Biochemist: The target is bacterial holo-[acyl-carrier-protein] synthase.

Target sequence: MIVGTGIDIVETARIRQALERHGERFCRRVCSSGEISYCEKFKNKGERYAARFAAKEAAFKALGTGWREGVRWLDVEVIHQPSGKPELVLSGRAAEVARKLGVTRTAVSISHADHYVVAQVIFESDD

Starting minibinder: SNKEKLLDAKEDLLMLHELYLIGVKSAVNYYGYPKKEDYEKGKKAAFKAFKKIQDYVIDKVENKENKKVLKELAKELLVEFLKKADEIYAESQ

A model of the two together, with the target as the first chain:
């Protein structure tokens, strides 16, 4: 059963500007070391960071926490399968909220267009 | 040093101000908030979340005078946050 959905769209320029302005400070606040290592492999790393930001924001919406109510960006981690398929790992407050909702499966999808990144998150229960 | 820790915390507060405003734009785009009272509730929650993280950043700073400087900056950023959040909402309507 679907127990939560969220979608977020992010202007890549805004994330590129945040990255340019704040550098490592931005990266460490928003992304895990694994996520940073992944994003830094790409010339267009700003787009990759925007994808993480959008995925985390979509996850917050899918949790139904409104304006994050104690859930941090680092509570949501985007990892990749060997195929390149993205997956979510929840921790901390995000995992706590997900457990209360009965979440047993997560799905994330990320799409890129010229100036935007879109992320969609679906949370499912067994029931 | 105390001066380095002060500058580090100031940069954190400035960056968080920017990130929380990006979050406001995302929420306004997603929810629309056709009823202003629903926007006001969301803004209040965002304000509380921003203030909470500001307090966390400031609590890491041990020097009393530097805490005072950071608390004044945090108050200014909270006022600016509310103003800019309202501008984002107004533009979306």
């Amino acid at each position: 059963m679907i127990v939560g959905t969220g979608i977020d769209i992010v202007e890549t320029a805004r994330i590129r500007q945040a990255l340019e302005r704040h550098g490592e400070r931005f990266c460490r606040r928003v992304c895990s070391s694994g996520e940073i290592s992944y994003c830094e492999k790409f010339k267009n790393k700003g787009e990759r960071y925007a994808a993480r930001f959008a995925a985390k924001e979509a996850a917050f919406k899918a949790l139904g926490t409104g304006w994050r109510e104690g859930v941090r960006w680092l509570d949501v981690e985007v990892i990749h399968q060997p195929s390149g398929k993205p997956e979510l790992v929840l921790s901390g407050r995000a995992a706590e909220v997900a457990r209360k909702l009965g979440v047993t499966r997560t799905a994330v999808s990320i799409s890129h267009a010229d100036h935007y990144v879109v992320a969609q998150v679906i949370f499912e229960s067994d029931d | 040093s105390n001066k380095e820790k002060l500058l580090d915390a100031k940069e954190d507060l400035l960056m968080l101000h920017e990130l929380y405003l990006i979050g406001v734009k995302s929420a306004v785009n997603y929810y629309g908030y056709p009823k202003k009272e629903d926007y006001e509730k969301g803004k209040k929650a965002a304000f509380k979340a921003f203030k909470k993280i500001q307090d966390y950043v400031i609590d890491k700073v041990e020097n009393k005078e530097n805490k005072k400087v950071l608390k004044e900056l945090a108050k200014e950023l909270l006022v600016e946050f509310l103003k800019k959040a309202d501008e984002i909402y107004a533009e979306s309507q």

Structural biologist: Every structure and binding effect here is a computed estimate, presumably reasonable but not measured.

Biochemist: The first candidate changes the binder's aspartate 12 to tyrosine. Asp12 forms salt bridges with the target's Arg25 and Arg29. Is predicted binding up, down or flat?

Structural biologist: Down. No reliable binding pose emerges, probably because a bulky, neutral ring cannot replace a negative charge beside two arginines.

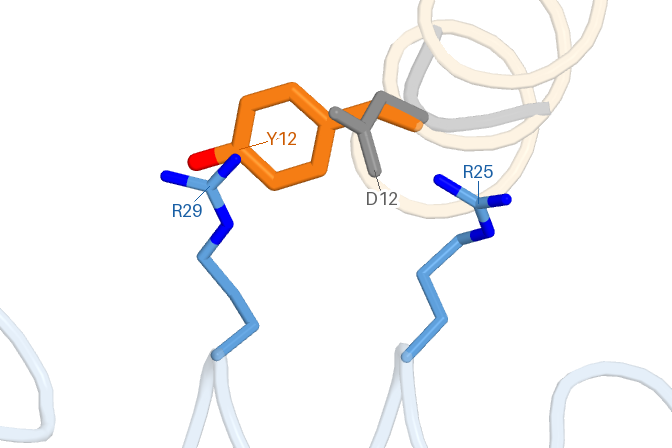
Aspartate 12 to tyrosine, overlaid on the parent's pose, with the old side chain gray, the new one orange, and target Arg25 and Arg29 blue. Each close-up shows one of several predicted models, with close polar atoms joined by dashes; some don't hold up in repeat predictions, and the text doesn't count them.

Biochemist: Binder Glu18 pairs with target Arg21 and hydrogen-bonds to His22. Gain, loss or no change from glutamate 18 to aspartate?

Structural biologist: A predicted gain, so this becomes the parent. Asp18 keeps both interactions and also rests against His22, while binder Leu19, Ile22 and Lys25 add contacts. The shorter acid may let the first helix sit closer.

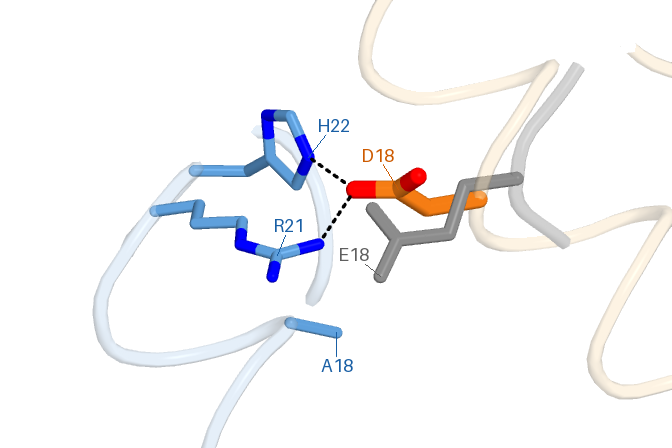
Glutamate 18 to aspartate, with target Ala18, Arg21 and His22.

Biochemist: Aspartate 18 to valine plus lysine 52 to glutamine, where Lys52 pairs with target Glu69: good idea or bad?

Structural biologist: Bad; predicted binding drops sharply, with no convincing pose. Both mutations remove salt bridges, so either could be responsible.

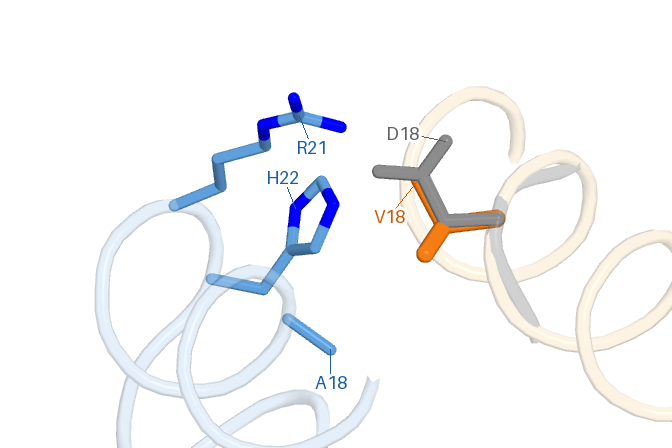
Aspartate 18 to valine, overlaid on the parent's pose beside target Ala18, Arg21 and His22.

Biochemist: Binder Val24 leans on target Trp67. Would valine 24 to alanine make the binder better?

Structural biologist: Probably not; it looks worse in the prediction. Ala24 still touches Trp67 but presumably covers less of the ring. Other contacts shift, and binder Lys25 leaves target Arg14.

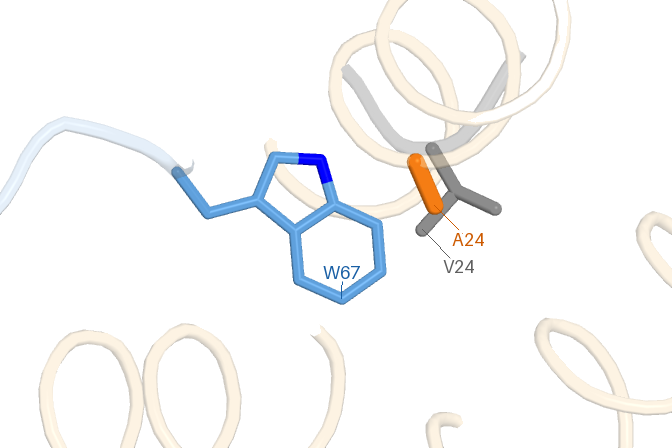
Valine 24 to alanine, with target Trp67.

Biochemist: Binder Gly23 only grazes target Phe53 and Trp67. Up, down or flat for glycine 23 to serine?

Structural biologist: Far up in predicted binding, making this the parent. Ser23 hydrogen-bonds to target Glu57 and Trp67 and nestles against that tryptophan. It seems to fill a small gap with polar partners, and replacing glycine may also steady the helix.

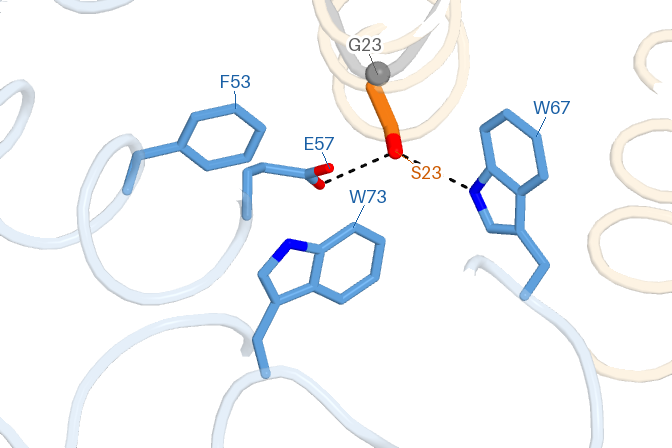
Glycine 23 to serine, with target Phe53, Glu57, Trp67 and Trp73.

Biochemist: Binder Tyr20 contacts target Trp67 and Trp73, while Tyr30 contacts target Ile7 and Lys61. Gain, loss or no change from tyrosine 20 to arginine with tyrosine 30 to phenylalanine?

Structural biologist: A large predicted loss, without a dependable pose. Arginine may suit those tryptophans less, or the Tyr30 hydroxyl may matter; this pair cannot tell us which.

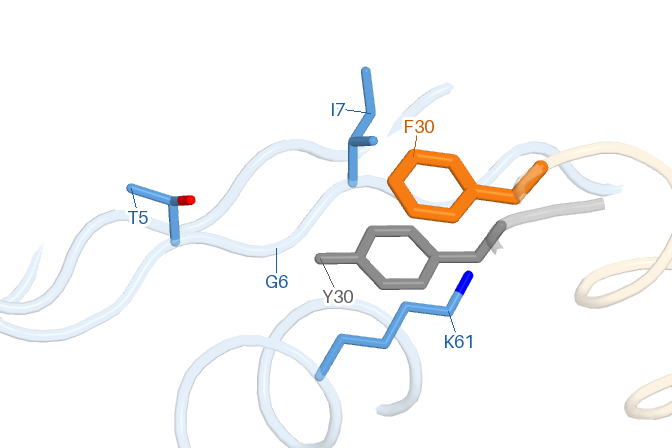
Tyrosine 30 to phenylalanine, with target Thr5, Gly6, Ile7 and Lys61.

Biochemist: In the binder's second helix, Tyr39 has no consistent target contact and Gly42 brushes target Trp67. Tyrosine 39 to phenylalanine with glycine 42 to methionine: good idea or bad?

Structural biologist: Neither, really. Predicted binding holds steady and the parent stays. Met42 lies against Trp67, without evident benefit.

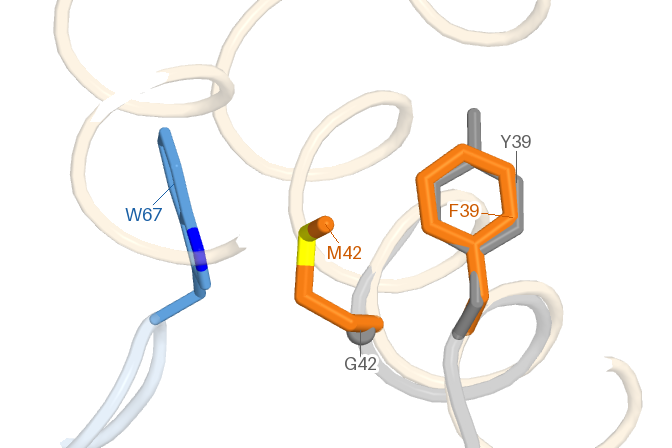
Tyrosine 39 to phenylalanine and glycine 42 to methionine, with target Trp67.

Biochemist: Binder Asp18 engages target Arg21 and His22, and Ala49 touches target Trp67. Would aspartate 18 to threonine with alanine 49 to leucine help?

Structural biologist: Probably not; the prediction is far worse. Thr18 touches target Ala18 and still bonds to His22 but loses the salt bridge, while Leu49 hardly meets Trp67. The missing charge is a plausible cause, though not isolated here.

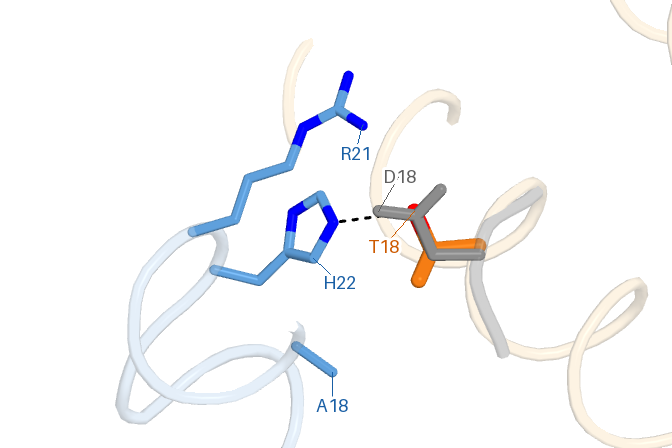
Aspartate 18 to threonine, with target Ala18, Arg21 and His22.

Biochemist: Binder Ser26 touches target Glu57, hydrogen-bonds to target Asp8 and has a backbone hydrogen bond with Lys61. Up, down or flat for serine 26 to tryptophan?

Structural biologist: Far down, by prediction, and the binder cannot be placed with confidence. This polar spot probably lacks room for so large a ring.

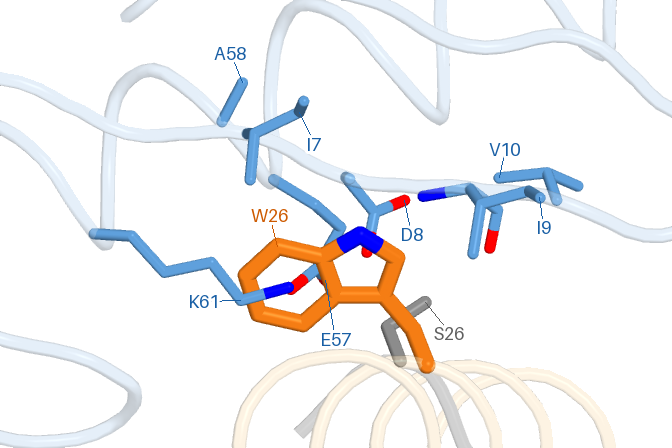
Serine 26 to tryptophan, overlaid on the parent's pose near target Asp8, Glu57 and Lys61.

Biochemist: Binder Glu11 rests on target Arg25. Gain, loss or no change when glutamate 11 to aspartate accompanies serine 26 to tryptophan?

Structural biologist: A large predicted loss. The binder sits differently, with Asp11 making no lasting contact and Trp26 meeting another target patch around Val108 and Ile122. That again suggests tryptophan does not fit the original site.

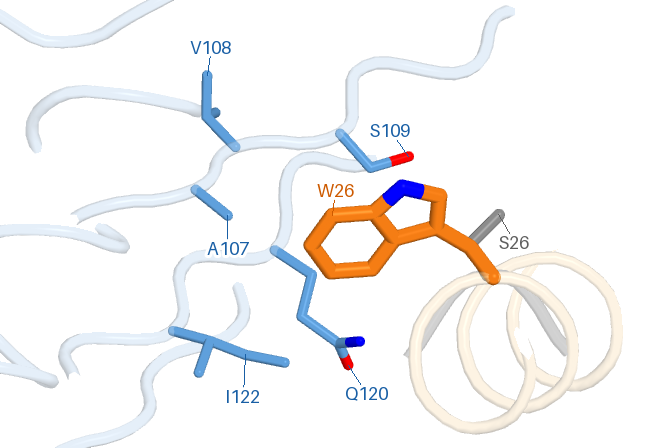
Serine 26 to tryptophan, with the parent overlaid on the new pose near target Ala107, Val108, Ser109, Gln120 and Ile122.

Biochemist: The binder's Asp8 holds target Arg25 through a salt bridge and a backbone hydrogen bond, alongside Glu11. Aspartate 8 to histidine with glutamate 11 to arginine: good idea or bad?

Structural biologist: Bad; expected binding falls steeply, leaving no trustworthy pose. Removing two acids and adding a positive charge likely makes this stretch inhospitable to the target's arginine.

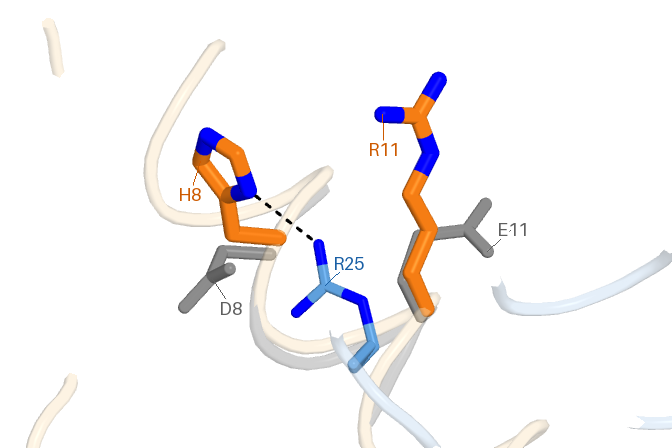
Aspartate 8 to histidine and glutamate 11 to arginine, with target Arg25.

Biochemist: Would glutamate 11 to lysine alone, at that same Arg25 contact, improve the binder?

Structural biologist: Probably not; it is predicted to be far worse. Lys11 still touches the arginine, and binder Asn29 loses target Ile9. Repulsion between like charges is the likely problem.

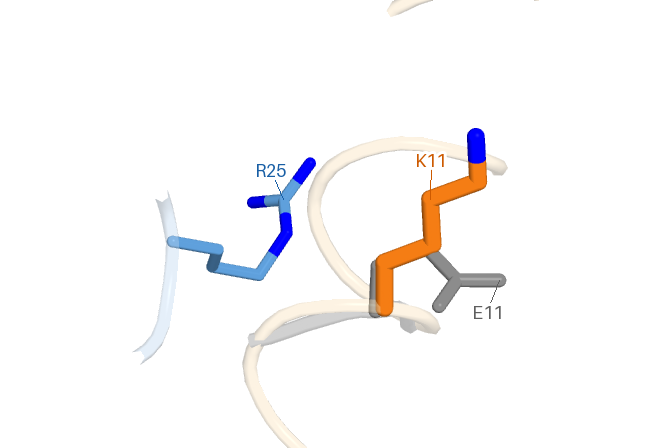
Glutamate 11 to lysine, with target Arg25.

Biochemist: Binder Ile22 sits among target Arg14, Ile15, Phe26 and Phe53, and binder Lys25 lies against the similarly charged Arg14. Up, down or flat for isoleucine 22 to leucine with lysine 25 to arginine?

Structural biologist: Up in the prediction, and both carry forward into the parent. Each keeps its partners, while binder Ser26 loses its backbone bond with target Lys61 and Asn29 leaves target Ile9. These contacts don't explain the gain, and neither mutation can be credited alone.

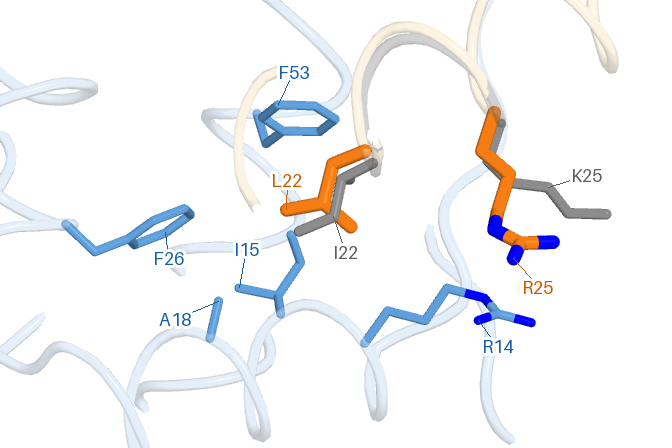
Isoleucine 22 to leucine and lysine 25 to arginine, with target Arg14, Ile15, Phe26 and Phe53.

Biochemist: Binder Ile53 scarcely reaches target Arg29. Gain, loss or no change from isoleucine 53 to alanine?

Structural biologist: Essentially no predicted change, so Ile53 stays. Alanine's contact is just as faint, suggesting a peripheral position.

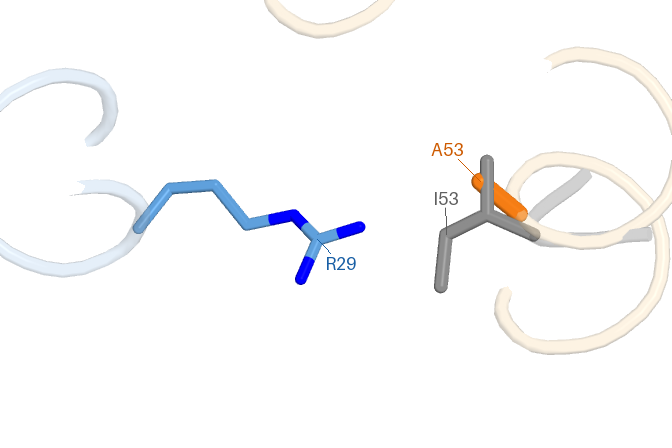
Isoleucine 53 to alanine, with target Arg29.

Biochemist: Binder Tyr30 lies across target Ile7 and Lys61. Tyrosine 30 to glutamate: good idea or bad?

Structural biologist: Bad; modelled binding drops. Glu30 gains a salt bridge to Lys61, and binder Ser26 regains its backbone bond, but the Ile7 contact disappears. The ring's packing seems worth more than the charge pair.

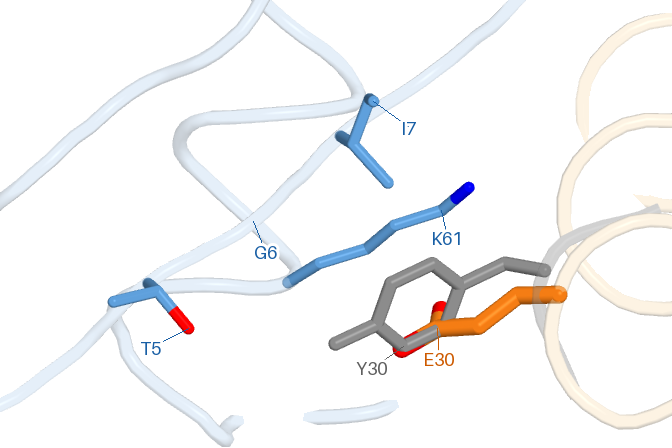
Tyrosine 30 to glutamate, with target Thr5, Gly6, Ile7 and Lys61.

Biochemist: Binder Met15 reaches target His22, Arg25, Phe26 and Arg29, and Leu22 occupies the neighboring patch around target Phe53. Would methionine 15 to valine with leucine 22 to valine be better?

Structural biologist: Probably not; the prediction is much worse, with no settled pose. Valines may be too short for these surfaces, and they favor helices less.

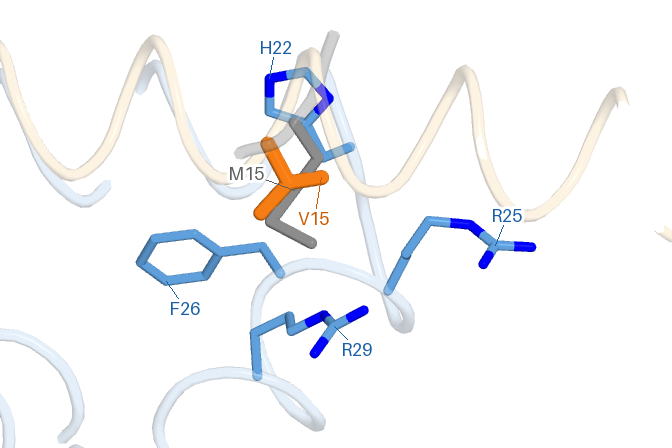
Methionine 15 to valine, with target His22, Arg25, Phe26 and Arg29.

Biochemist: In this parent, Asp12 forms a salt bridge with target Arg25. Up, down or flat for aspartate 12 to serine?

Structural biologist: Down, as modelled. Ser12 offers that arginine only a hydrogen bond. Like the tyrosine result, this suggests the charge matters.

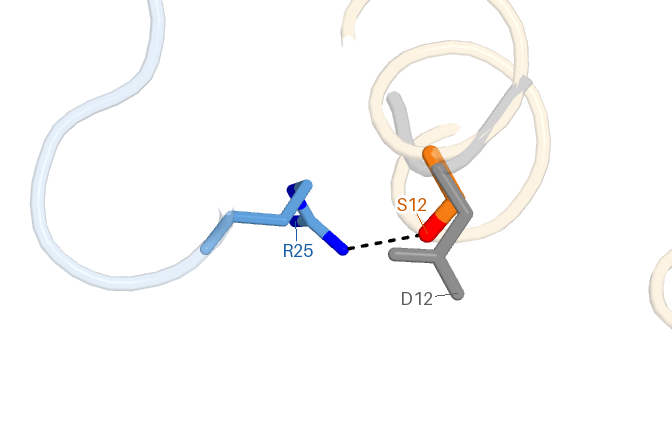
Aspartate 12 to serine, with target Arg25.

Biochemist: Binder Leu14 skims target His22, while Ser23 now hydrogen-bonds to target Glu57 and Arg68 and touches Trp67. Gain, loss or no change from leucine 14 to threonine with serine 23 to tryptophan?

Structural biologist: A large computed loss. Thr14 remains marginal. Trp23 meets target Trp67 and Trp73 but lacks serine's hydrogen bonds, and binder Leu19 and Leu22 lose target Phe53 and Ile15, respectively. Its bulk may disturb the fit, though threonine could contribute.

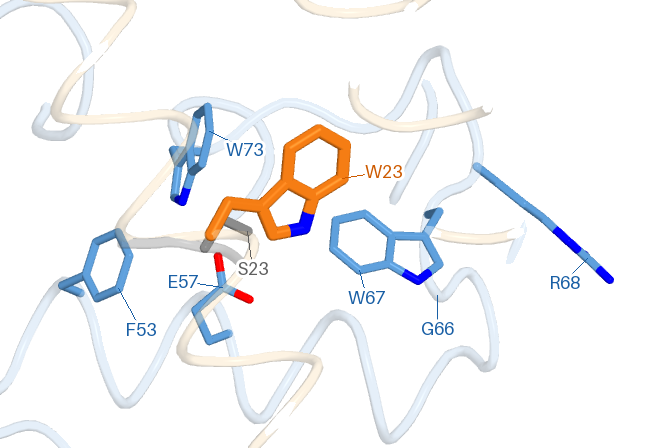
Serine 23 to tryptophan, with target Glu57, Trp67, Arg68 and Trp73.

Biochemist: Isoleucine 53 to tyrosine, at that faint contact with target Arg29: good idea or bad?

Structural biologist: Neither; predicted binding is about the same, and the parent stays. Tyr53 settles against Arg29 and other contacts shuffle, with no apparent net benefit.

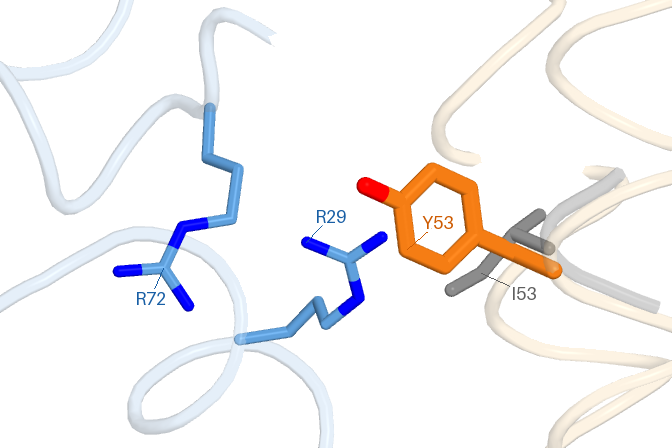
Isoleucine 53 to tyrosine, with target Arg29 and Arg72.

Biochemist: Which candidate is best overall?

Structural biologist: The one combining glutamate 18 to aspartate, glycine 23 to serine, isoleucine 22 to leucine and lysine 25 to arginine. It is predicted to bind far better than the start, with a confidently modelled interface.

Its sequence: SNKEKLLDAKEDLLMLHDLYLLSVRSAVNYYGYPKKEDYEKGKKAAFKAFKKIQDYVIDKVENKENKKVLKELAKELLVEFLKKADEIYAESQ

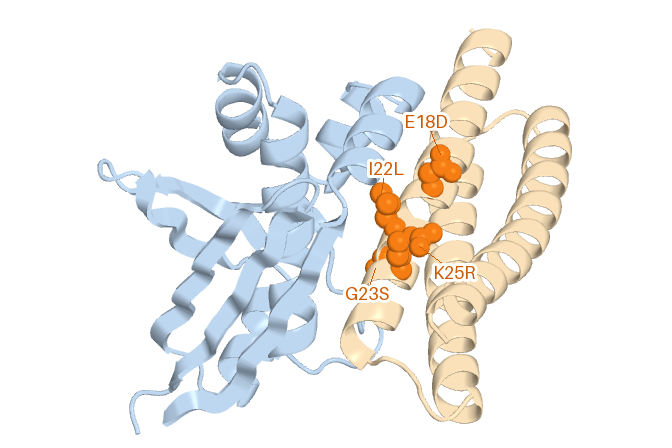
The whole final complex, with the target pale blue, the binder pale orange and side chains that differ from the start as orange spheres.

Biochemist: What does this target want from a binder?

Structural biologist: The predictions favor one main helix whose early turns are acidic: Asp8, Glu11 and Asp12 around target Arg25, then Asp18 against target Arg21 and His22. Hydrophobic Met15, Leu19 and Leu22 cover the surface around target Phe26 and Phe53. Binder Tyr20 meets target Trp73, Val24 and the second helix's alanines meet target Trp67, and Tyr30 spans target Ile7 and Lys61. Binder positions 23 and 26 do best with small, hydrogen-bonding serines near target Glu57.

The predictions argue against removing or reversing those negative charges, trimming the hydrophobic contacts, trading the Tyr30 ring for an acid, or crowding either serine site. Extra bulk at binder positions 42 and 53 appears to bring little.